User: The target is a DUF2218 domain-containing protein from Nonomuraea, and the binder is a 63-residue minibinder. Where on the target does it sit?
Target sequence: MLRSTAHVATDRPERYAKQLVSHLGHKAAAEHTGSGCATITFRSGACSLRSSQGVLVLVVEAADLDALGGVQDVVTRHLLRFAAHEELHVDWTGSRR
Starting binder sequence: SEEILKELKEIEKILTEEMSILQKMYDIVEEKGGSKEEEKIIEKLMGIVFILTDIVEELKAQQ

The predicted pose of the binder on its target:
């Protein structure tokens, strides 16, 4: 199982997490896993979301690098779509190509 | 066609700007202590813009 993490600095981490869960939950299974925590499960992998003070933490997991990249791309594209008015930086660390 | 792709890119640009405006409106409502009903309306509009953007991206991929 490969893993990659992004710490996204933002003034509204809870709002973006809610928006990601709400929208991606129609295309994938989404589950709240605790206070400020959720998981979105795709066919090819999963993304865990955690809202914290001034940061949205994203952890993606998948079985191989192609699947990992796919989940990273889906999550990044959707997050940036909500955040079109600000310059969020999504820098993935860990397993990647 | 190239004409259709050009139109889709223009629509995508408009939808991106609409999302930006809606996020700014959400900030204003939250800052002023606006009603939950106002927040729900903005969230519904954001959802519509998001769905339309998905459709545009799918159509662009078909060109």
């Amino acid at each position: 199982m490969l893993r990659s993490t992004a710490h996204v600095a933002t003034d509204r981490p809870e709002r973006y997490a809610k928006q990601l869960v709400s929208h991606l939950g129609h295309k994938a299974a989404a589950e709240h896993t605790g206070s400020g925590c959720a998981t979105i499960t795709f066919r090819s992998g999963a993304c865990s979301l955690r809202s914290s003070q001034g940061v949205l933490v994203l952890v993606v997991e998948a079985a191989d690098l192609d699947a990992l990249g796919g989940v990273q791309d889906v999550v990044t594209r959707h997050l940036l779509r909500f955040a079109a008015h600000e310059e969020l930086h999504v820098d993935w660390t860990g397993s990647r190509r | 066609s190239e004409e259709i792709l050009k139109e889709l890119k223009e629509i995508e640009k408009i939808l991106t700007e609409e999302m930006s405006i809606l996020q700014k409106m959400y900030d204003i409502v939250e800052e002023k202590g606006g009603s939950k009903e106002e927040e729900k309306i903005i969230e519904k509009l954001m959802g519509i813009v998001f769905i339309l953007t998905d459709i545009v991206e799918e159509l662009k991929a078909q060109q």

Model: The site is a strongly basic face of the target. Its helices supply Arg15, Tyr16, Lys18, Gln19, His23, His26, Lys27, His78, Arg81 and Phe82, and its loops add Arg12, Ala84 and His85. Two binder helices, helix 1 and helix 2, lie against it. All structures and outcomes here are what a structure prediction model expects, and real binding may differ.

User: Take two mutations on the binder together: Asp27 to Pro in helix 1 and Asp54 to Glu in helix 2. What happens?

Model: In the template, Asp27 forms salt bridges with the target's Arg12 and Arg15, and Asp54 with its Lys27 and Arg81. The pair is predicted to weaken binding, and the model no longer places the binder reliably. Proline brings no charge and tends to disrupt helices, which may be the cause, but the trial doesn't separate the two. The template stays as it is.

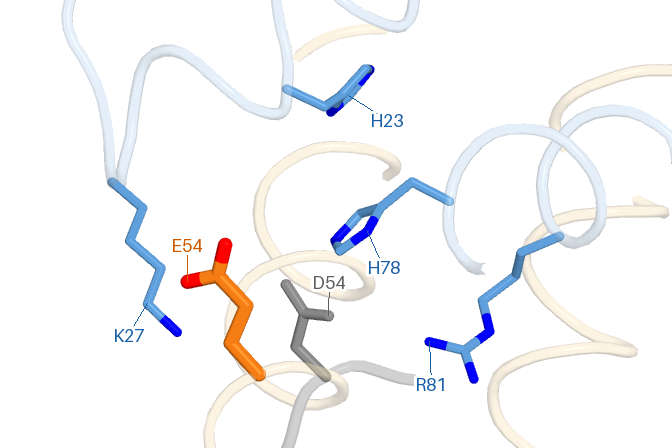
Close-up of Asp54 to Glu, with the old side chain gray, the new one orange, and the target's His23, Lys27, His78 and Arg81 blue. Throughout, dashed lines are the polar contacts of just the one model drawn; some don't hold up in repeat predictions, and the text doesn't count them.

User: What about Gly47 to Glu, in helix 2?

Model: Gly47 has no steady contact with the target. The mutation is favored by the calculation and joins the template. Glu47 only grazes the target's His26, while the binder's Thr16 and Met19 now reach Ala84 and Gln23 loses its packing on Phe82 and His85. Glutamate suits a helix better than glycine does, so part of the gain may lie in the binder itself.

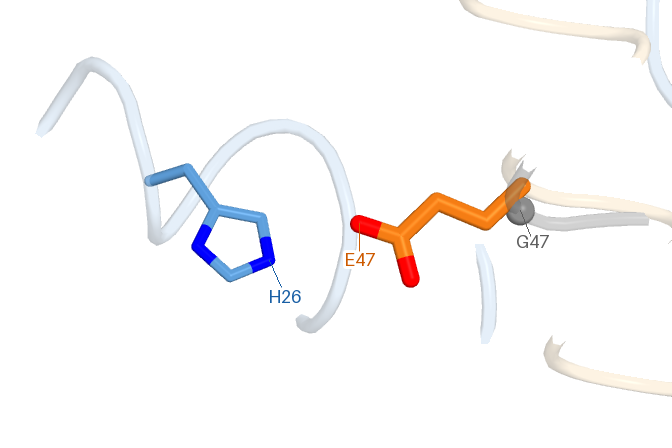
Close-up of Gly47 to Glu beside the target's His26.

User: Next, Glu57 to Leu, also in helix 2?

Model: Glu57 forms salt bridges with the target's Arg77 and Arg81. Predicted affinity stays about level, so the template is unchanged. Leu57 has only a slight touch on Arg81, and Thr16 and Met19 lose Ala84, but the backbone of the binder's Phe50 gains a hydrogen bond to Arg81. These changes may roughly offset one another.

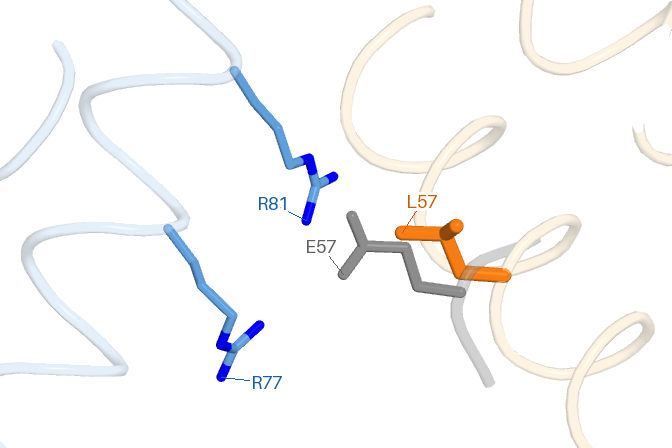
Close-up of Glu57 to Leu near the target's Arg77 and Arg81.

User: Now three mutations in helix 1: Thr16 to Ser, Glu17 to Asp and Glu30 to Arg?

Model: Thr16 packs against the target's Ala84 and His85, Glu17 lightly touches His85, and Glu30 has a salt bridge with Arg15. The trio is predicted to strengthen binding, and all three enter the template. Ser16 and Asp17 both hydrogen-bond to His85, which may help. Arg30, however, now sits near Arg15 with the same charge, so it is an unlikely source of the gain, though no trial isolates it.

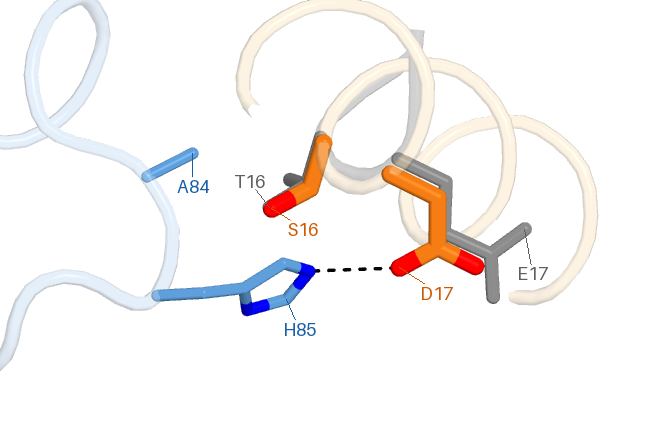
Close-up of Thr16 to Ser and Glu17 to Asp near the target's Ala84 and His85.

User: Then Ser16 to Ile, together with Ile51 to Gln in helix 2?

Model: Ser16 hydrogen-bonds to the target's His85; Ile51 has no steady target contact. Predicted affinity decreases sharply, and the pair is dropped. No trustworthy pose remains to inspect. Isoleucine can't replace serine's side-chain hydrogen bond, and glutamine puts a polar group where an apolar one was; either could be to blame.

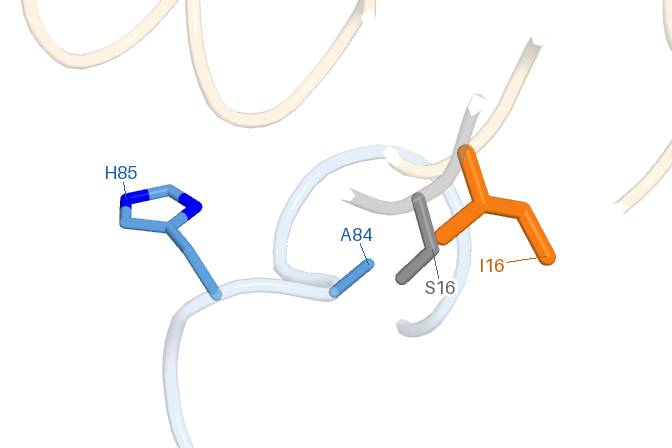
Close-up of Ser16 to Ile near the target's Ala84 and His85.

User: How does Tyr26 to Arg fare, in helix 1?

Model: Tyr26 packs against the target's Arg15. The mutation is strongly disfavored by the calculation, and the template keeps Tyr26. The predicted placement falls apart, plausibly because a second positive charge would sit beside Arg15.

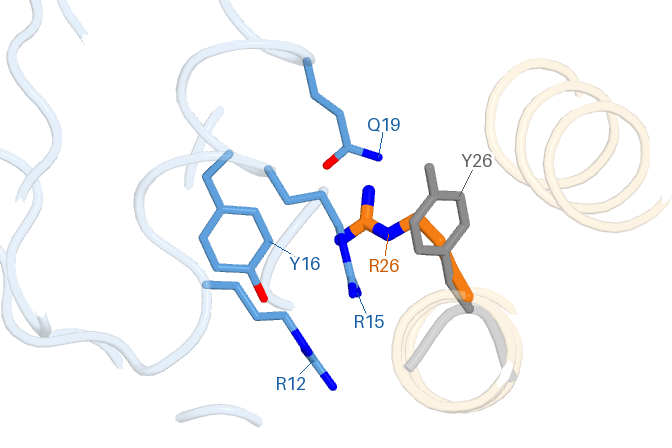
Close-up of Tyr26 to Arg, laid onto the earlier design's pose, with the target's Arg12, Arg15, Tyr16 and Gln19.

User: And Gln23 to Asn, a change of just one carbon?

Model: Gln23 is busy. Its side chain hydrogen-bonds to the target's Arg15, Gln19 and the backbone of Phe82, its own backbone bonds to Arg15, and it packs on Arg12. Shortening it is predicted to weaken binding severely, so Gln23 stays. The model finds no dependable pose; asparagine has the same amide but probably can't reach the same partners.

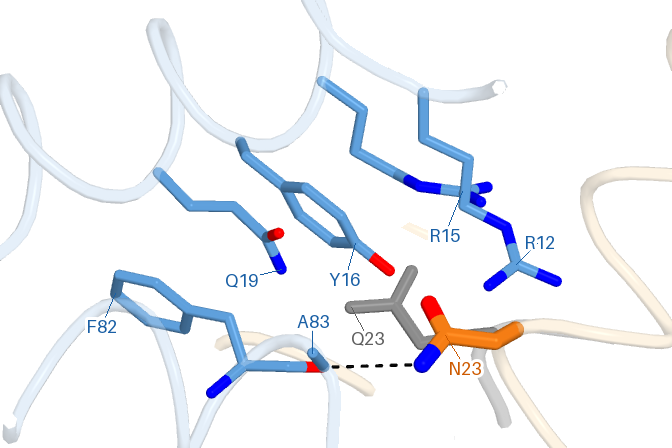
Close-up of Gln23 to Asn among the target's Arg12, Arg15, Tyr16, Gln19, Phe82 and Ala83.

User: What does Met46 to Phe do, in helix 2?

Model: Met46 only brushes the target's Gln19. Even so, predicted affinity falls a long way, and the mutation isn't kept. The pose becomes unreliable. The lost contact is too small to explain that; a rigid aromatic ring may simply fit poorly where flexible methionine sat.

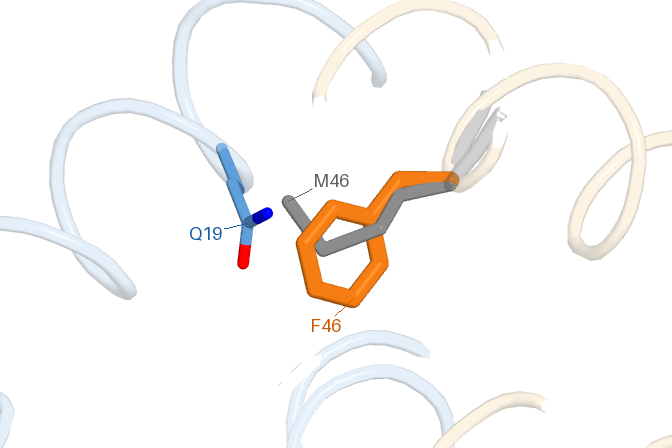
Close-up of Met46 to Phe, laid onto the earlier design's pose, with the target's Gln19.

User: Try Tyr26 to Leu with Leu52 to Arg, the second in helix 2?

Model: Tyr26 packs on the target's Arg15, while Leu52 has no steady contact there. Together they are heavily disfavored by the calculation, and the template holds. No confident arrangement emerges. Arg52 places a charge where an apolar side chain was, a possible cause, but this trial can't clear Leu26.

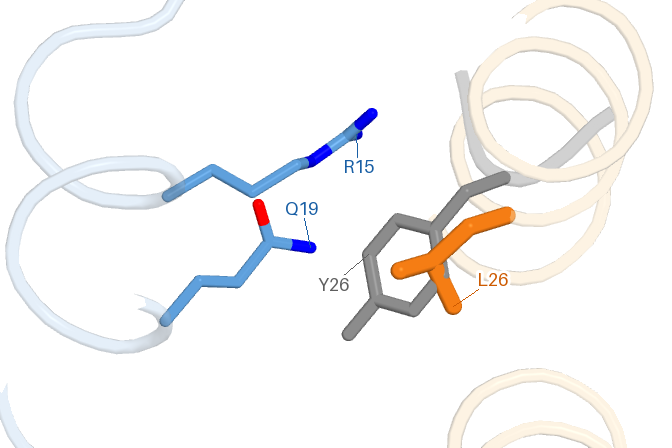
Close-up of Tyr26 to Leu near the target's Arg15 and Gln19.

User: Phe50 to Ala, in helix 2, removes a whole ring. What then?

Model: Phe50 packs on the target's His78, Arg81 and Phe82. The mutation is predicted to strengthen binding, and Ala50 is carried forward. It packs on His23 and Phe82, while the binder's Asp54 gains a salt bridge with Lys27 and a hydrogen bond to His78; Ser20 loses Ala84. The smaller side chain may make room for those polar contacts.

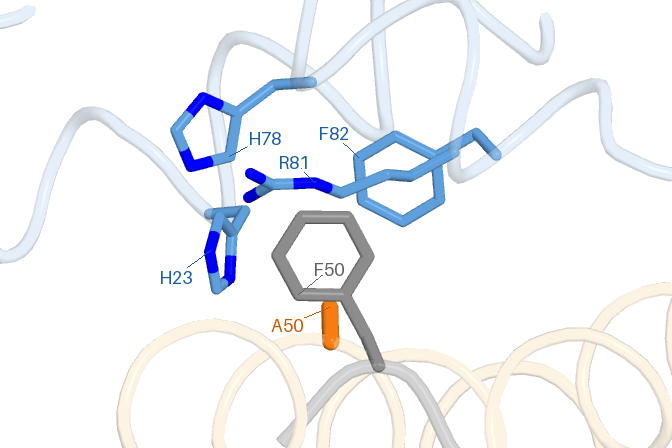
Close-up of Phe50 to Ala near the target's His23, His78, Arg81 and Phe82.

User: Two more in helix 2: Glu43 to Gln and Ile51 to Phe?

Model: Glu43 has a salt bridge with the target's Lys18, and Ile51 lightly touches His23. Predicted affinity decreases, and neither mutation is kept. Gln43 has no steady contact, Phe51 touches His23 as lightly as before, and Glu47 loses its packing there. Losing the charge opposite Lys18 is a likely contributor, though not an isolated one.

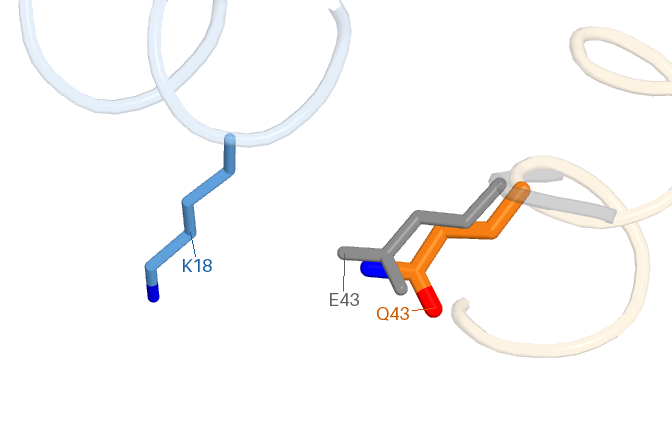
Close-up of Glu43 to Gln near the target's Lys18.

User: Now Ser16 to Asn, Glu43 to Leu and Glu57 to Asp at once?

Model: Ser16 now just grazes the target's Ala84, Glu43 pairs with Lys18, and Glu57 pairs with Arg77 and Arg81. The combination is predicted to weaken binding greatly and is set aside. Asn16 still grazes Ala84 and Asp57 keeps both salt bridges, but Leu43 barely meets Lys18. Asp54 also loses Arg81, while Glu12 gains it. The lost charge at 43 again fits the result without proving the cause.

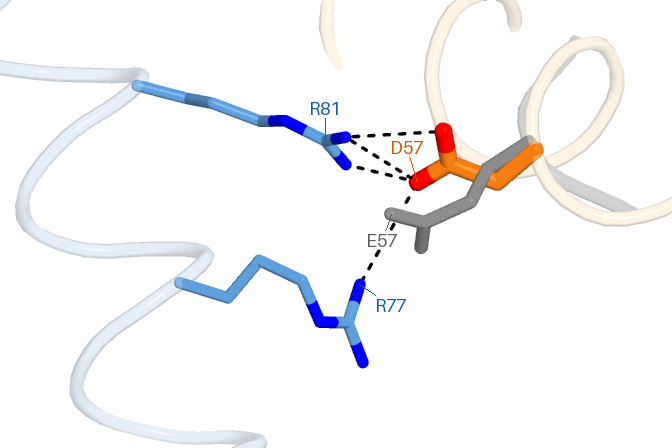
Close-up of Glu57 to Asp near the target's Arg77 and Arg81.

User: What of Gln23 to Tyr, Tyr26 to Trp and Glu47 to Gly together?

Model: Gln23 hydrogen-bonds to the target's Arg15, Gln19 and the backbone of Phe82; Tyr26 packs on Arg15; Glu47 hydrogen-bonds to and packs on His23. The trio is strongly disfavored by the calculation, so the template doesn't change. The binding pose is lost. Tyrosine is bulkier than glutamine and lacks its amide, one probable factor among three.

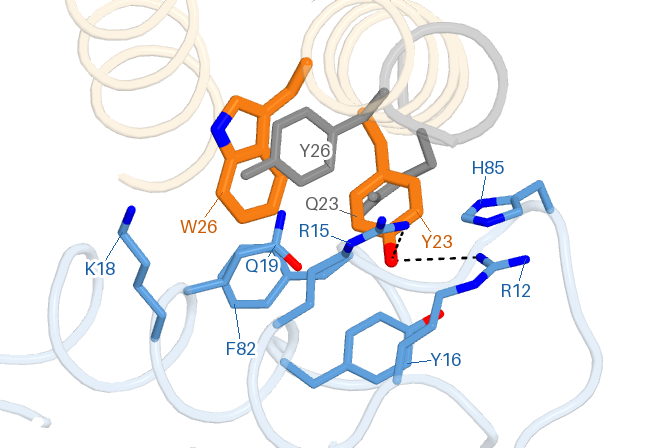
Close-up of Gln23 to Tyr and Tyr26 to Trp among the target's Arg12, Arg15, Tyr16, Lys18, Gln19, Phe82 and His85.

User: And Tyr26 to Phe with Glu43 to Arg?

Model: Tyr26 packs on the target's Arg15 and Glu43 pairs with Lys18. Predicted affinity drops steeply, and both mutations are discarded. No pose holds up. Arg43 would set positive against positive at Lys18, the plainer suspect, but Phe26 isn't tested alone.

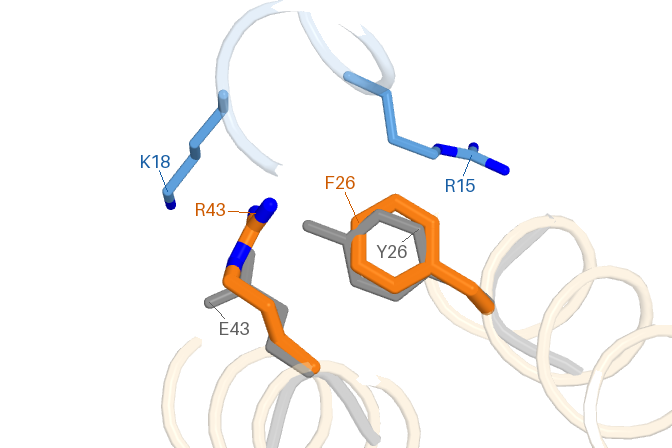
Close-up of Tyr26 to Phe and Glu43 to Arg, laid onto the earlier design's pose, with the target's Arg15 and Lys18.

User: Consider Glu12 to Asp with Tyr26 to Leu, both in helix 1?

Model: Glu12 has no steady target contact, and Tyr26 packs on the target's Arg15. This pair is favored by the calculation and enters the template. Leu26 still packs on Arg15, and Asp12 stays clear of the target. Elsewhere, Arg30 comes close to like-charged Lys18 and Glu57 loses its salt bridge with Arg81, so the contacts don't explain the gain.

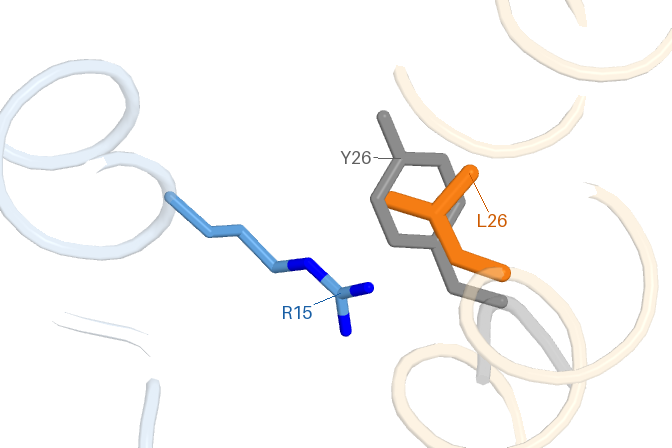
Close-up of Tyr26 to Leu near the target's Arg15.

User: How about Met19 to Lys, in helix 1?

Model: Met19 packs on the target's Phe82 and Ala84. The mutation is predicted to weaken binding drastically, and Met19 remains. The model can't settle the complex, likely because a charged side chain is a poor match for that apolar pair.

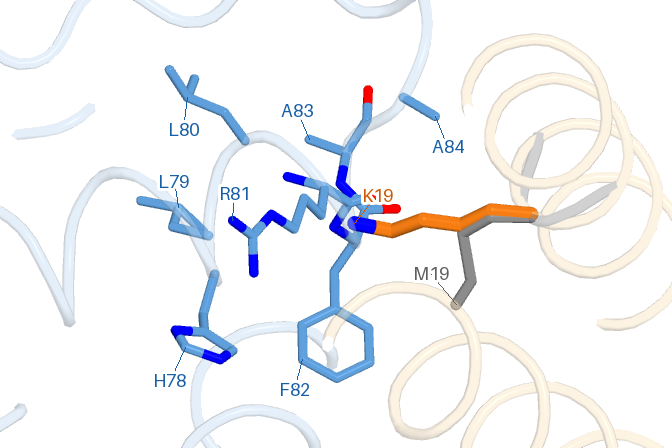
Close-up of Met19 to Lys, laid onto the earlier design's pose, with the target's His78 to Ala84.

User: Glu57 to Leu again, but on the current template?

Model: Glu57 now packs on the target's Arg81 without a salt bridge. This time predicted affinity decreases dramatically, and Glu57 stays. The binder moves to a different pose, where Leu57 packs on the target's Phe42, Gly70, Val71 and Val74. An apolar leucine may favor that greasier patch over the basic site.

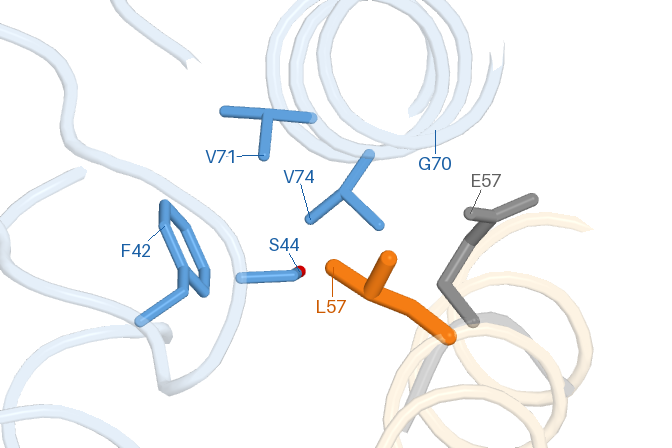
Close-up of Glu57 to Leu, the old binder laid onto the new pose, with the target's Phe42, Ser44, Gly70, Val71 and Val74.

User: And Met46 to Phe combined with Glu57 to Leu?

Model: Met46 grazes the target's Gln19, and Glu57 packs on Arg81. The double mutation is severely disfavored by the calculation and leaves the template untouched. No believable pose results, in keeping with how each change fares singly on one template or another.

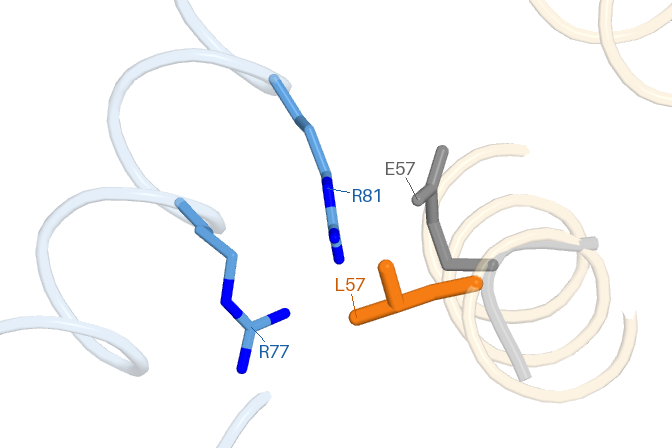
Close-up of Glu57 to Leu, laid onto the earlier design's pose, with the target's Arg77 and Arg81.

User: Which design is the overall best?

Model: It is the template with Glu12 to Asp, Thr16 to Ser, Glu17 to Asp, Tyr26 to Leu, Glu30 to Arg, Gly47 to Glu and Phe50 to Ala. Its predicted affinity is far above the start's, with a confidently modelled interface.
Final binder sequence: SEEILKELKEIDKILSDEMSILQKMLDIVREKGGSKEEEKIIEKLMEIVAILTDIVEELKAQQ

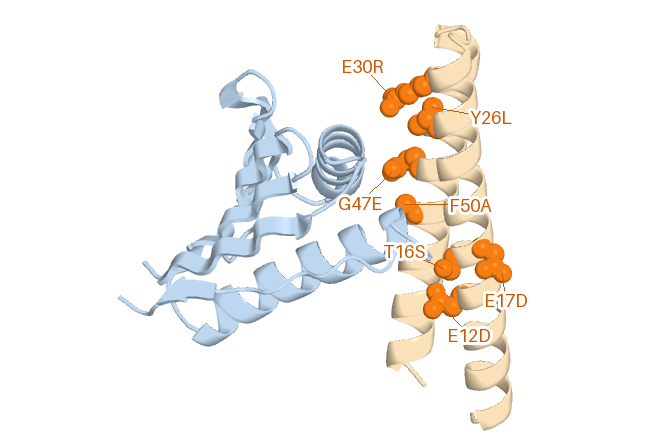
The whole final complex, target pale blue and binder pale orange, with the side chains that differ from the start as orange spheres.

User: So what does this target want from a binder?

Model: The predictions favor acidic side chains facing its basic surface: Asp27 toward Arg12 and Arg15, Glu43 toward Lys18, and Asp54 toward Lys27 and Arg81. Every replacement tried at these three positions scores worse, though always alongside other mutations. Glu47 is favored on its own, and Glu57 is best kept, since leucine there is neutral at first but harmful later.

Between the charges, position 23 needs glutamine's length and amide, and position 19 an apolar side chain such as methionine against Phe82 and Ala84. Position 50 favors small alanine. Position 26 accepts tyrosine or leucine against Arg15, but not arginine. Serine and aspartate at 16 and 17 suit His85, though they arrive as part of a group.

What to avoid is added positive charge at 26 and probably at 43, lysine at 19, and phenylalanine at 46. Arg30 is no model to copy: it arrives with helpful company, yet sits near Arg15 and Lys18.